# Designing a nanobody against an MmcQ/YjbR family protein

The target is an MmcQ/YjbR family DNA-binding protein from Bacteroidales: MVIFTESLNIEEVRDYCLAKPFVTEDMPFGDGYVTFRIAGKIFCCLPLARGRIVQLKWNPDEFDDVVETYSYVCQAWHWHKRHMIQFDFDESPIPDSVVQMLIDRSYQYVKGRLTKRQKAELGL

The starting nanobody, numbered sequentially along its chain, is: EVQLVESGGGQVETGGSLRLSCQASGSTSSIYLMAWFRQRPGKEREFVATIWSRSGTTTYGSSVKGRFTISRDNAKSTVYLQMNSLKPEDTAVYYCYALAKRGRSWGQGTQVTVSS

Backbone model:
């Protein structure tokens, strides 16, 4: 199982996002961004034309901690400061468990910020 | 590295069809997806269609959905773009793109011209 001893590839990131409850995929910007949403809210983007990059919506109160903890995590391009992080598989190997944990935290952050009506509509 | 060669461009009348081909060579086993982008005159390069290597899942830009079809032949390391119901606004240079483990590659582009 040689493939599973390396970092998740970009299609595996896509599959991981889509496997989460209530997630939809679209390409809204015309520039090759694949976006993953819960109740219409973005939690993850893949800017495919720019490389093997994953961008994640982030709690701004936790931004300094995550970028200080993981040297390969930084502010995402073209998003509001502190509200979106990114990492690039071409810059650094990243453990699979860290990739999944970062995606999970992003998903949970966005899910937790859904309105009461949105949560009720999803049975949350 | 991955090298990409497009073919099939040309001139066609409104309502016509063309099929573009893109043959990949080099480290093709590491390709995660192949895609078509285009650059219309005076515009930025824009996404047209993609096909993911493992799943074969396809996604289209809104302006071409229902008219264009991306497909592949893995034995030939080739992707195709079948373009039907062509409009003058589809006039562009069409670029093949591959995203792979070792980086990304662009083709040189092929011109498609749709006349009134």
């Amino acid at each position: 199982m040689v493939i599973f001893t390396e970092s998740l590839n970009i299609e595996e990131v896509r599959d991981y996002c889509l496997a989460k409850p209530f997630v939809t995929e679209d390409m809204p910007f015309g520039d090759g961004y694949v976006t993953f949403r819960i109740a219409g809210k973005i939690f993850c983007c893949l800017p495919l034309a720019r490389g093997r990059i994953v961008q994640l919506k982030w709690n701004p109160d936790e931004f300094d901690d995550v970028v200080e903890t993981y040297s390969y995590v930084c502010q995402a391009w073209h998003w509001h400061k502190r509200h979106m992080i990114q990492f690039d598989f071409d810059e650094s190997p990243i453990p699979d468990s860290v990739v999944q944990m970062l995606i999970d935290r992003s998903y949970q952050y966005v899910k937790g910020r859904l309105t009461k009506r949105q949560k009720a509509e999803l049975g949350l | 590295e991955v090298q990409l060669v497009e073919s099939g461009g040309g001139q066609v009348e409104t309502g016509g069809s063309l099929r573009l081909s893109c043959q990949a060579s080099g480290s093709t086993s590491s390709i995660y997806l192949m895609a078509w982008f285009r650059q219309r005159p005076g515009k930025e390069r824009e996404f047209v269609a993609t096909i993911w290597s493992r799943s074969g899942t396809t996604t289209y830009g809104s302006s071409v959905k229902g008219r264009f079809t991306i497909s592949r032949d893995n034995a030939k390391s080739t992707v195709y773009l079948q373009m039907n119901s062509l409009k003058p606004e589809d006039t562009a240079v069409y670029y093949c793109y591959a995203l792979a483990k070792r980086g990304r590659s662009w083709g040189q582009g092929t011109q498609v011209t749709v006349s009134s």

All structures and binding effects described here are computed predictions, not measurements.

Step 1. Y32W, in the binder's CDR1, badly underperforms the starting design in silico. The original tyrosine rests against target Asn9 and Arg52, whereas the tryptophan cannot be placed with confidence. The larger ring may not fit here, and the starting design remains the parent.

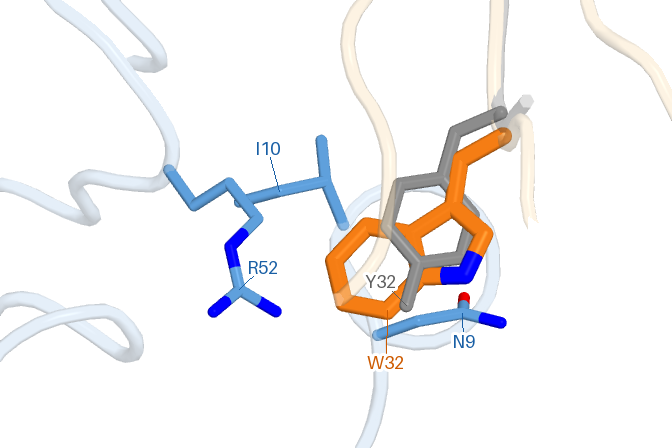
Y32W beside target Asn9, Ile10 and Arg52, with the old side chain in gray, the new one in orange and target residues in blue. The close-ups each come from a single predicted structure, whose polar contacts are dashed; the description keeps to bonds found in a majority of the models.

Step 2. Y32D is favored by the calculation and becomes the parent. Aspartate gives up target Arg52 but hydrogen-bonds to Asn9 and the backbone of Ile10. These bonds seem to outweigh both the nearby negative charge of target Glu11 and a lost salt bridge between binder Arg54 and target Glu12.

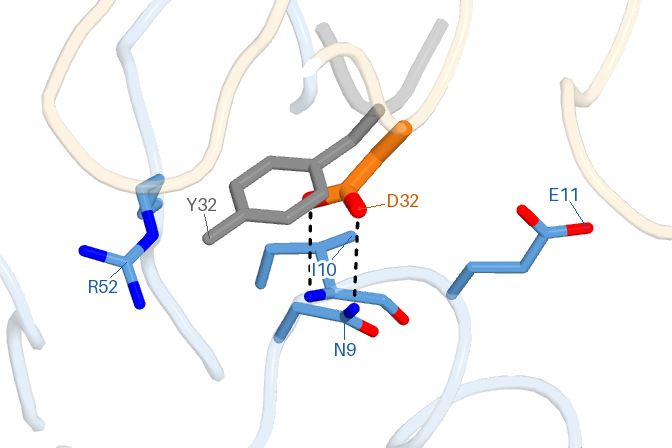
Y32D with target Asn9, Ile10, Glu11 and Arg52.

Step 3. T57D in CDR2 and A100G in CDR3 together outperform the parent in silico, and both are carried forward. Where threonine simply lay against target Arg14, aspartate adds a salt bridge. Binder Ala100 only grazed target Arg52, while the more flexible glycine forms a backbone hydrogen bond to it. Either mutation could account for the gain.

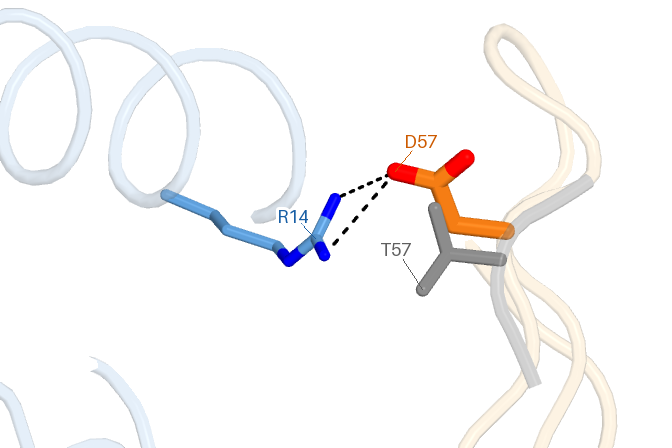
T57D next to target Arg14.

Step 4. The calculation disfavors S53V in CDR2 combined with Y97R in CDR3, so the parent stands. Valine preserves serine's backbone hydrogen bond to target Glu11. Arginine hydrogen-bonds to the backbone of target Leu48 and Ala49 but loses the tyrosine's packing against these nonpolar residues, which is the likelier cost.

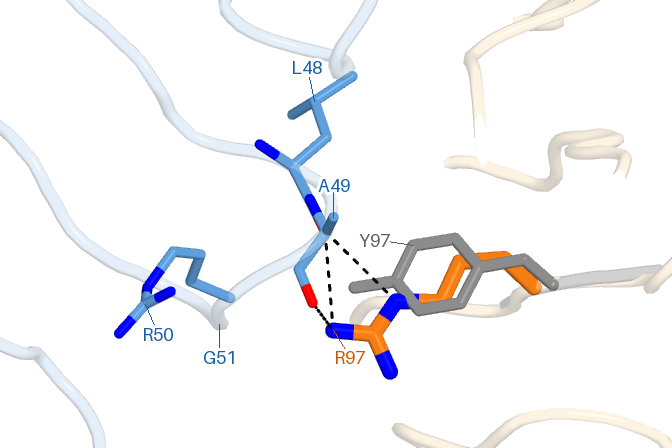
Y97R with the target segment from Leu48 to Gly51.

Step 5. S55Y in CDR2, paired with Y97H, is strongly disfavored by the calculation. Binder Ser55 hydrogen-bonds to target Glu11 through its backbone and side chain, while tyrosine merely brushes Glu11 and Asp15. Histidine keeps the bond to the backbone of target Leu48 but no longer packs against Leu48 or Ala49. Both losses may contribute, and the pair is dropped.

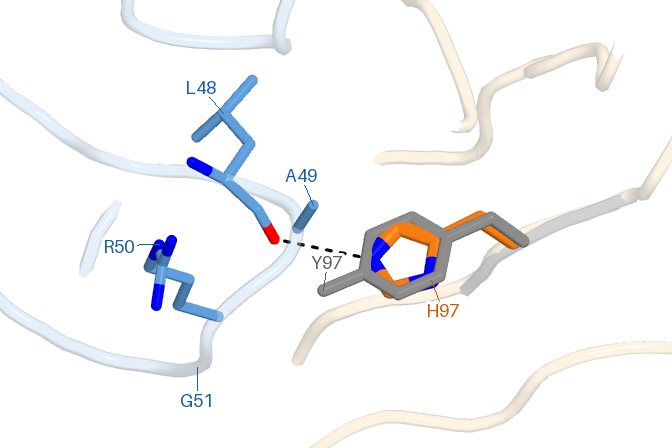
Y97H alongside target Leu48, Ala49, Arg50 and Gly51.

Step 6. With D32N and the CDR2 mutation T59R, the design outperforms the parent in silico and replaces it. Asparagine stays against target Asn9 and Ile10, losing the hydrogen bond to the Ile10 backbone but removing a negative charge near Glu11. Arginine keeps threonine's contact with target Met27 and reaches Glu25 for a salt bridge, though it also approaches the positive Arg14. Better overall charge matching may explain the result, but neither mutation is tested alone.

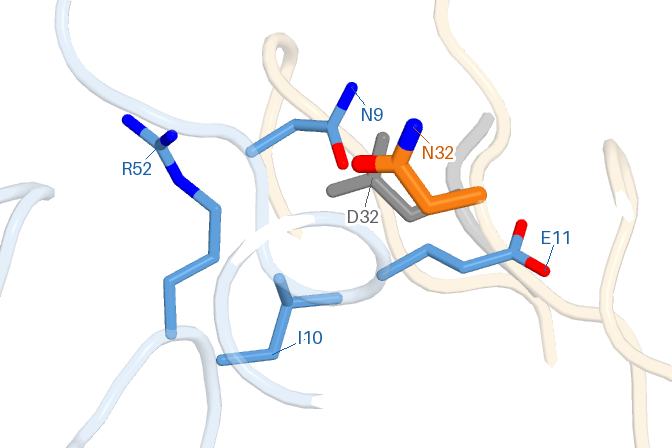
D32N among target Asn9, Ile10, Glu11 and Arg52.

Step 7. S55D underperforms in silico and is set aside. Aspartate gains a salt bridge to target Arg14 but gives up serine's hydrogen bonds to Glu11, and binder Asp57 no longer packs against that arginine. With Asp57 already supplying a negative charge here, another acid is probably worth less than the bonds it displaces.

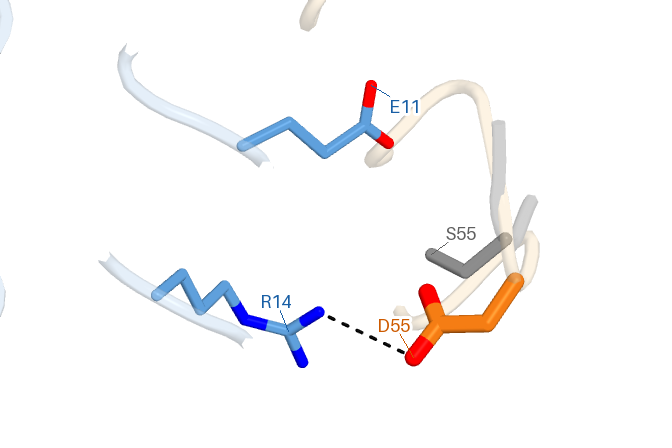
S55D with target Glu11 and Arg14.

Step 8. L33Q in CDR1 and L99N in CDR3 underperform by a wide margin in silico, and neither is kept. Glutamine still touches target Leu48, as leucine did. Binder Leu99, however, nestled against target Leu48, Gly51 and Arg52, and asparagine trades that packing for hydrogen bonds to the backbone of Leu48 and Gly51. Polar groups must shed water to enter an interface, and these bonds may not repay the cost.

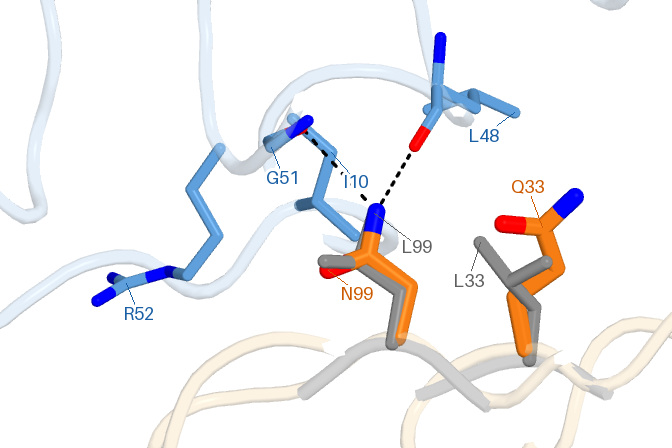
L99N and L33Q with target Ile10, Leu48, Gly51 and Arg52.

Step 9. N32K is disfavored by the calculation, leaving the parent in place. Lysine retains contact with target Asn9 and shifts from Ile10 to Glu11 without forming a salt bridge. Meanwhile, binder Ser55 loses its hydrogen bonds to that glutamate, suggesting that the long side chain disturbs the neighboring loop's contacts.

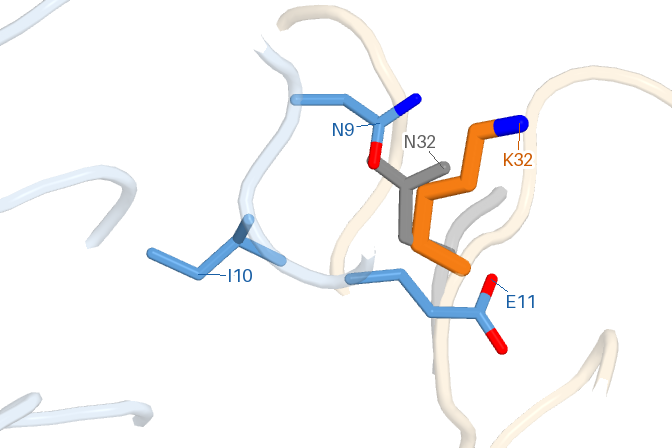
N32K near target Asn9, Ile10 and Glu11.

Step 10. The CDR3 pair Y97M and R104D underperforms in silico and is not retained. Methionine lies against target Leu48 but lacks tyrosine's hydrogen bond and its contact with Ala49. Binder Arg104 leaned on target Arg50 and hydrogen-bonded to the backbone of Ala49 and Arg50, a stretch the shorter aspartate hardly reaches. Either loss could be responsible.

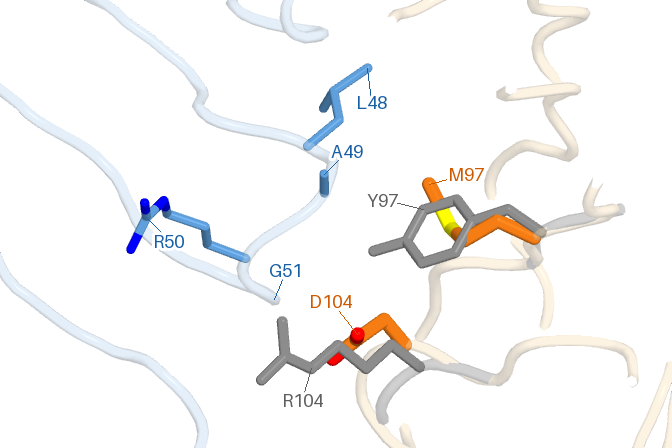
Y97M and R104D with target Leu48 through Gly51.

Step 11. The calculation strongly disfavors L99A, so the leucine stays. Alanine loses the contacts with target Leu48, Gly51 and Arg52 and only skims Ile10. Binder Trp52 also loses touch with target Leu48. Together with step 8, this suggests that position 99 needs enough nonpolar bulk to fill the space.

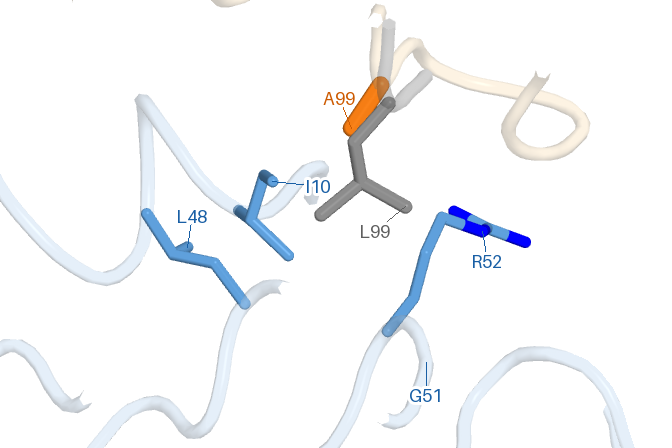
L99A with target Ile10, Leu48, Gly51 and Arg52.

Step 12. R54N in CDR2 with K101Q in CDR3 roughly matches the parent in silico and is not adopted. Asparagine keeps the backbone hydrogen bond to target Glu11 but loses arginine's salt bridges to Glu11 and Asp15. Glutamine exchanges lysine's links to target Glu6 and Ser7 for a hydrogen bond to Arg52. The lost interactions may add little, or the new bond may compensate.

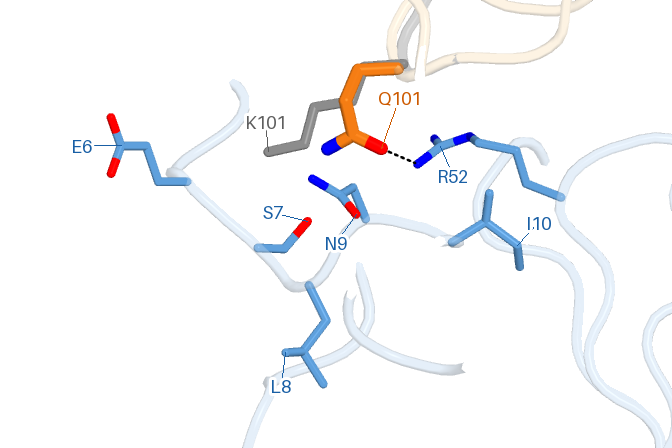
K101Q with target Glu6 through Ile10 and Arg52.

Step 13. S53T plus K101S comes out about level in the calculation, and the parent is unchanged. Threonine maintains the backbone hydrogen bond to target Glu11. Serine at 101 loses lysine's contacts with target Glu6, Ser7 and Asn9 and scarcely meets Arg52, further evidence that the lysine contributes little to predicted binding.

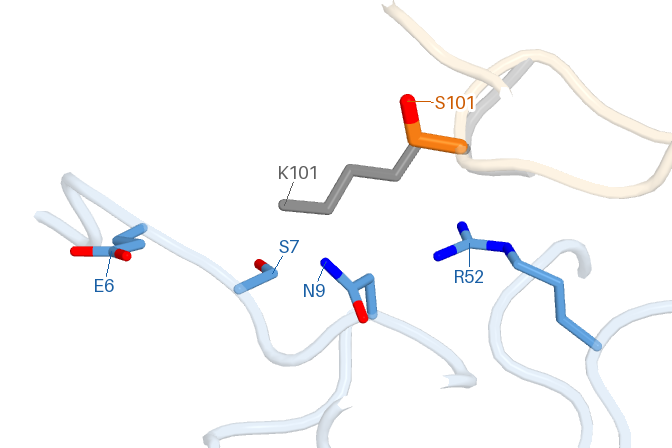
K101S with target Glu6, Ser7, Asn9 and Arg52.

Step 14. W52Y, in CDR2, greatly underperforms in silico and is discarded. The binder's tryptophan spans target Ile10, Glu11, Arg14 and Leu48. Tyrosine keeps the charged pair but misses the nonpolar Ile10 and Leu48, so the breadth of the indole ring appears to matter more than aromatic character alone.

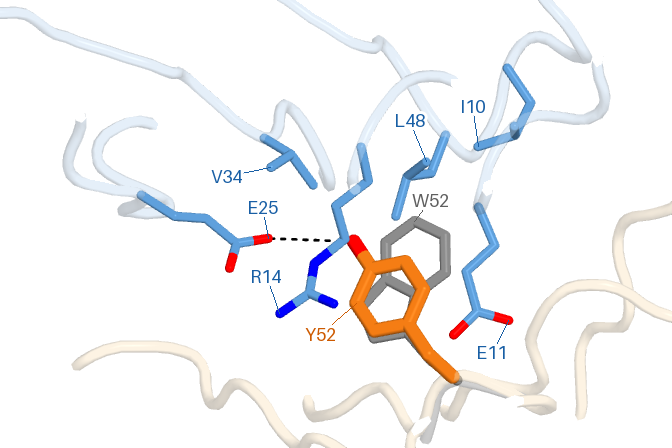
W52Y with target Ile10, Glu11, Arg14, Glu25, Val34 and Leu48.

Step 15. Y97H, now on its own, is disfavored by the calculation, and tyrosine remains. Histidine preserves the hydrogen bond to the backbone of target Leu48 and the contact with Ala49, but stops packing against Leu48. The bond alone seems insufficient. The larger drop in step 5 hints that S55Y also carried a cost, although the parent differed.

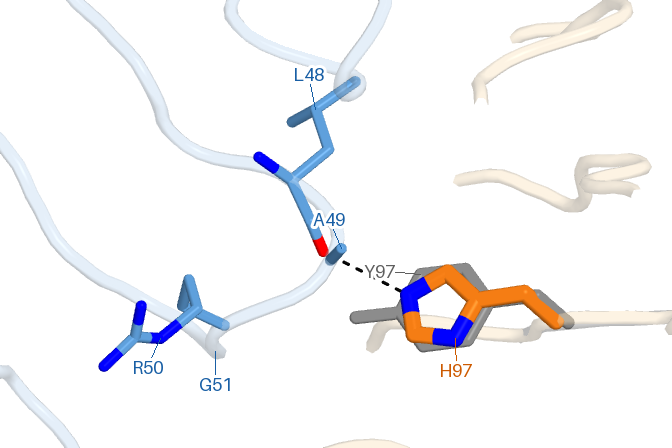
Y97H with target residues Leu48 to Gly51.

Step 16. L33V performs about as well as the parent in silico and is not carried forward. Valine sits against target Leu48 as leucine does, so a slightly smaller nonpolar side chain appears adequate here.

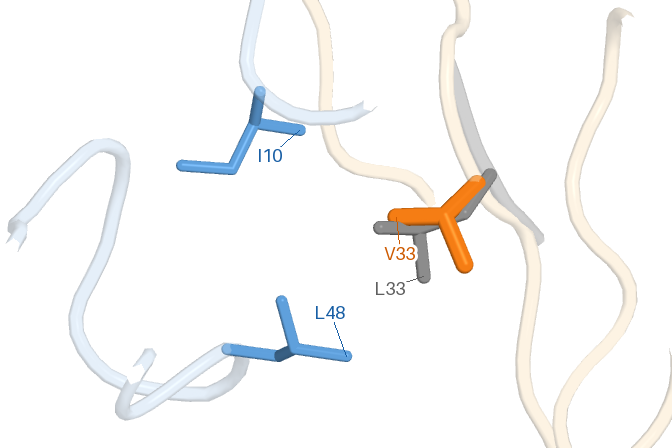
L33V beside target Ile10 and Leu48.

The best design is the one from step 6, carrying Y32N, T57D, T59R and A100G relative to the start. It far outperforms the starting nanobody in silico, and its interface is predicted with confidence: EVQLVESGGGQVETGGSLRLSCQASGSTSSINLMAWFRQRPGKEREFVATIWSRSGDTRYGSSVKGRFTISRDNAKSTVYLQMNSLKPEDTAVYYCYALGKRGRSWGQGTQVTVSS

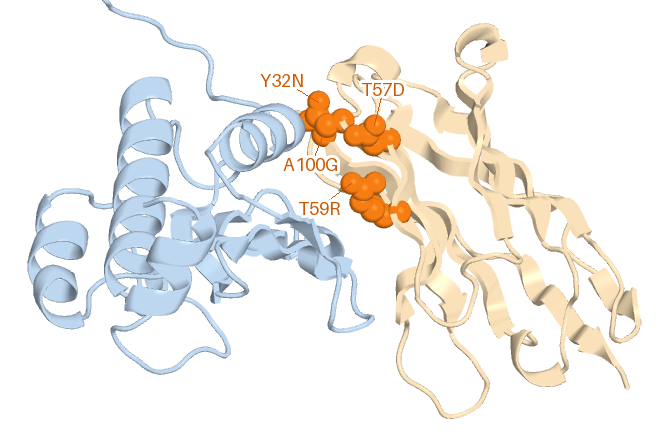
The final complex, with the target in pale blue, the binder in pale orange and side chains that differ from the start as orange spheres.

Above all, the predictions favor a binder that covers the surface around target Ile10, Leu48 and Ala49. That means a broad tryptophan at binder position 52, a bulky nonpolar leucine at 99, and a tyrosine at 97 that both packs and hydrogen-bonds. Framework Phe37 and Phe47 also contact the target, but are never varied.

Around this core, the calculation prefers a short polar side chain at binder position 32 and a serine at 55 bonded to target Glu11. It also favors designs with binder Asp57 facing target Arg14, binder Arg59 facing target Glu25, glycine at 100 and arginine at 104, though the evidence for each comes from paired mutations. Binder positions 53, 54 and 101 appear more tolerant, and 33 accepts leucine or valine.

The predictions argue against shrinking binder Trp52 or Leu99, placing a large or long side chain at 32, and giving up nonpolar packing on target Leu48 in exchange for extra hydrogen bonds.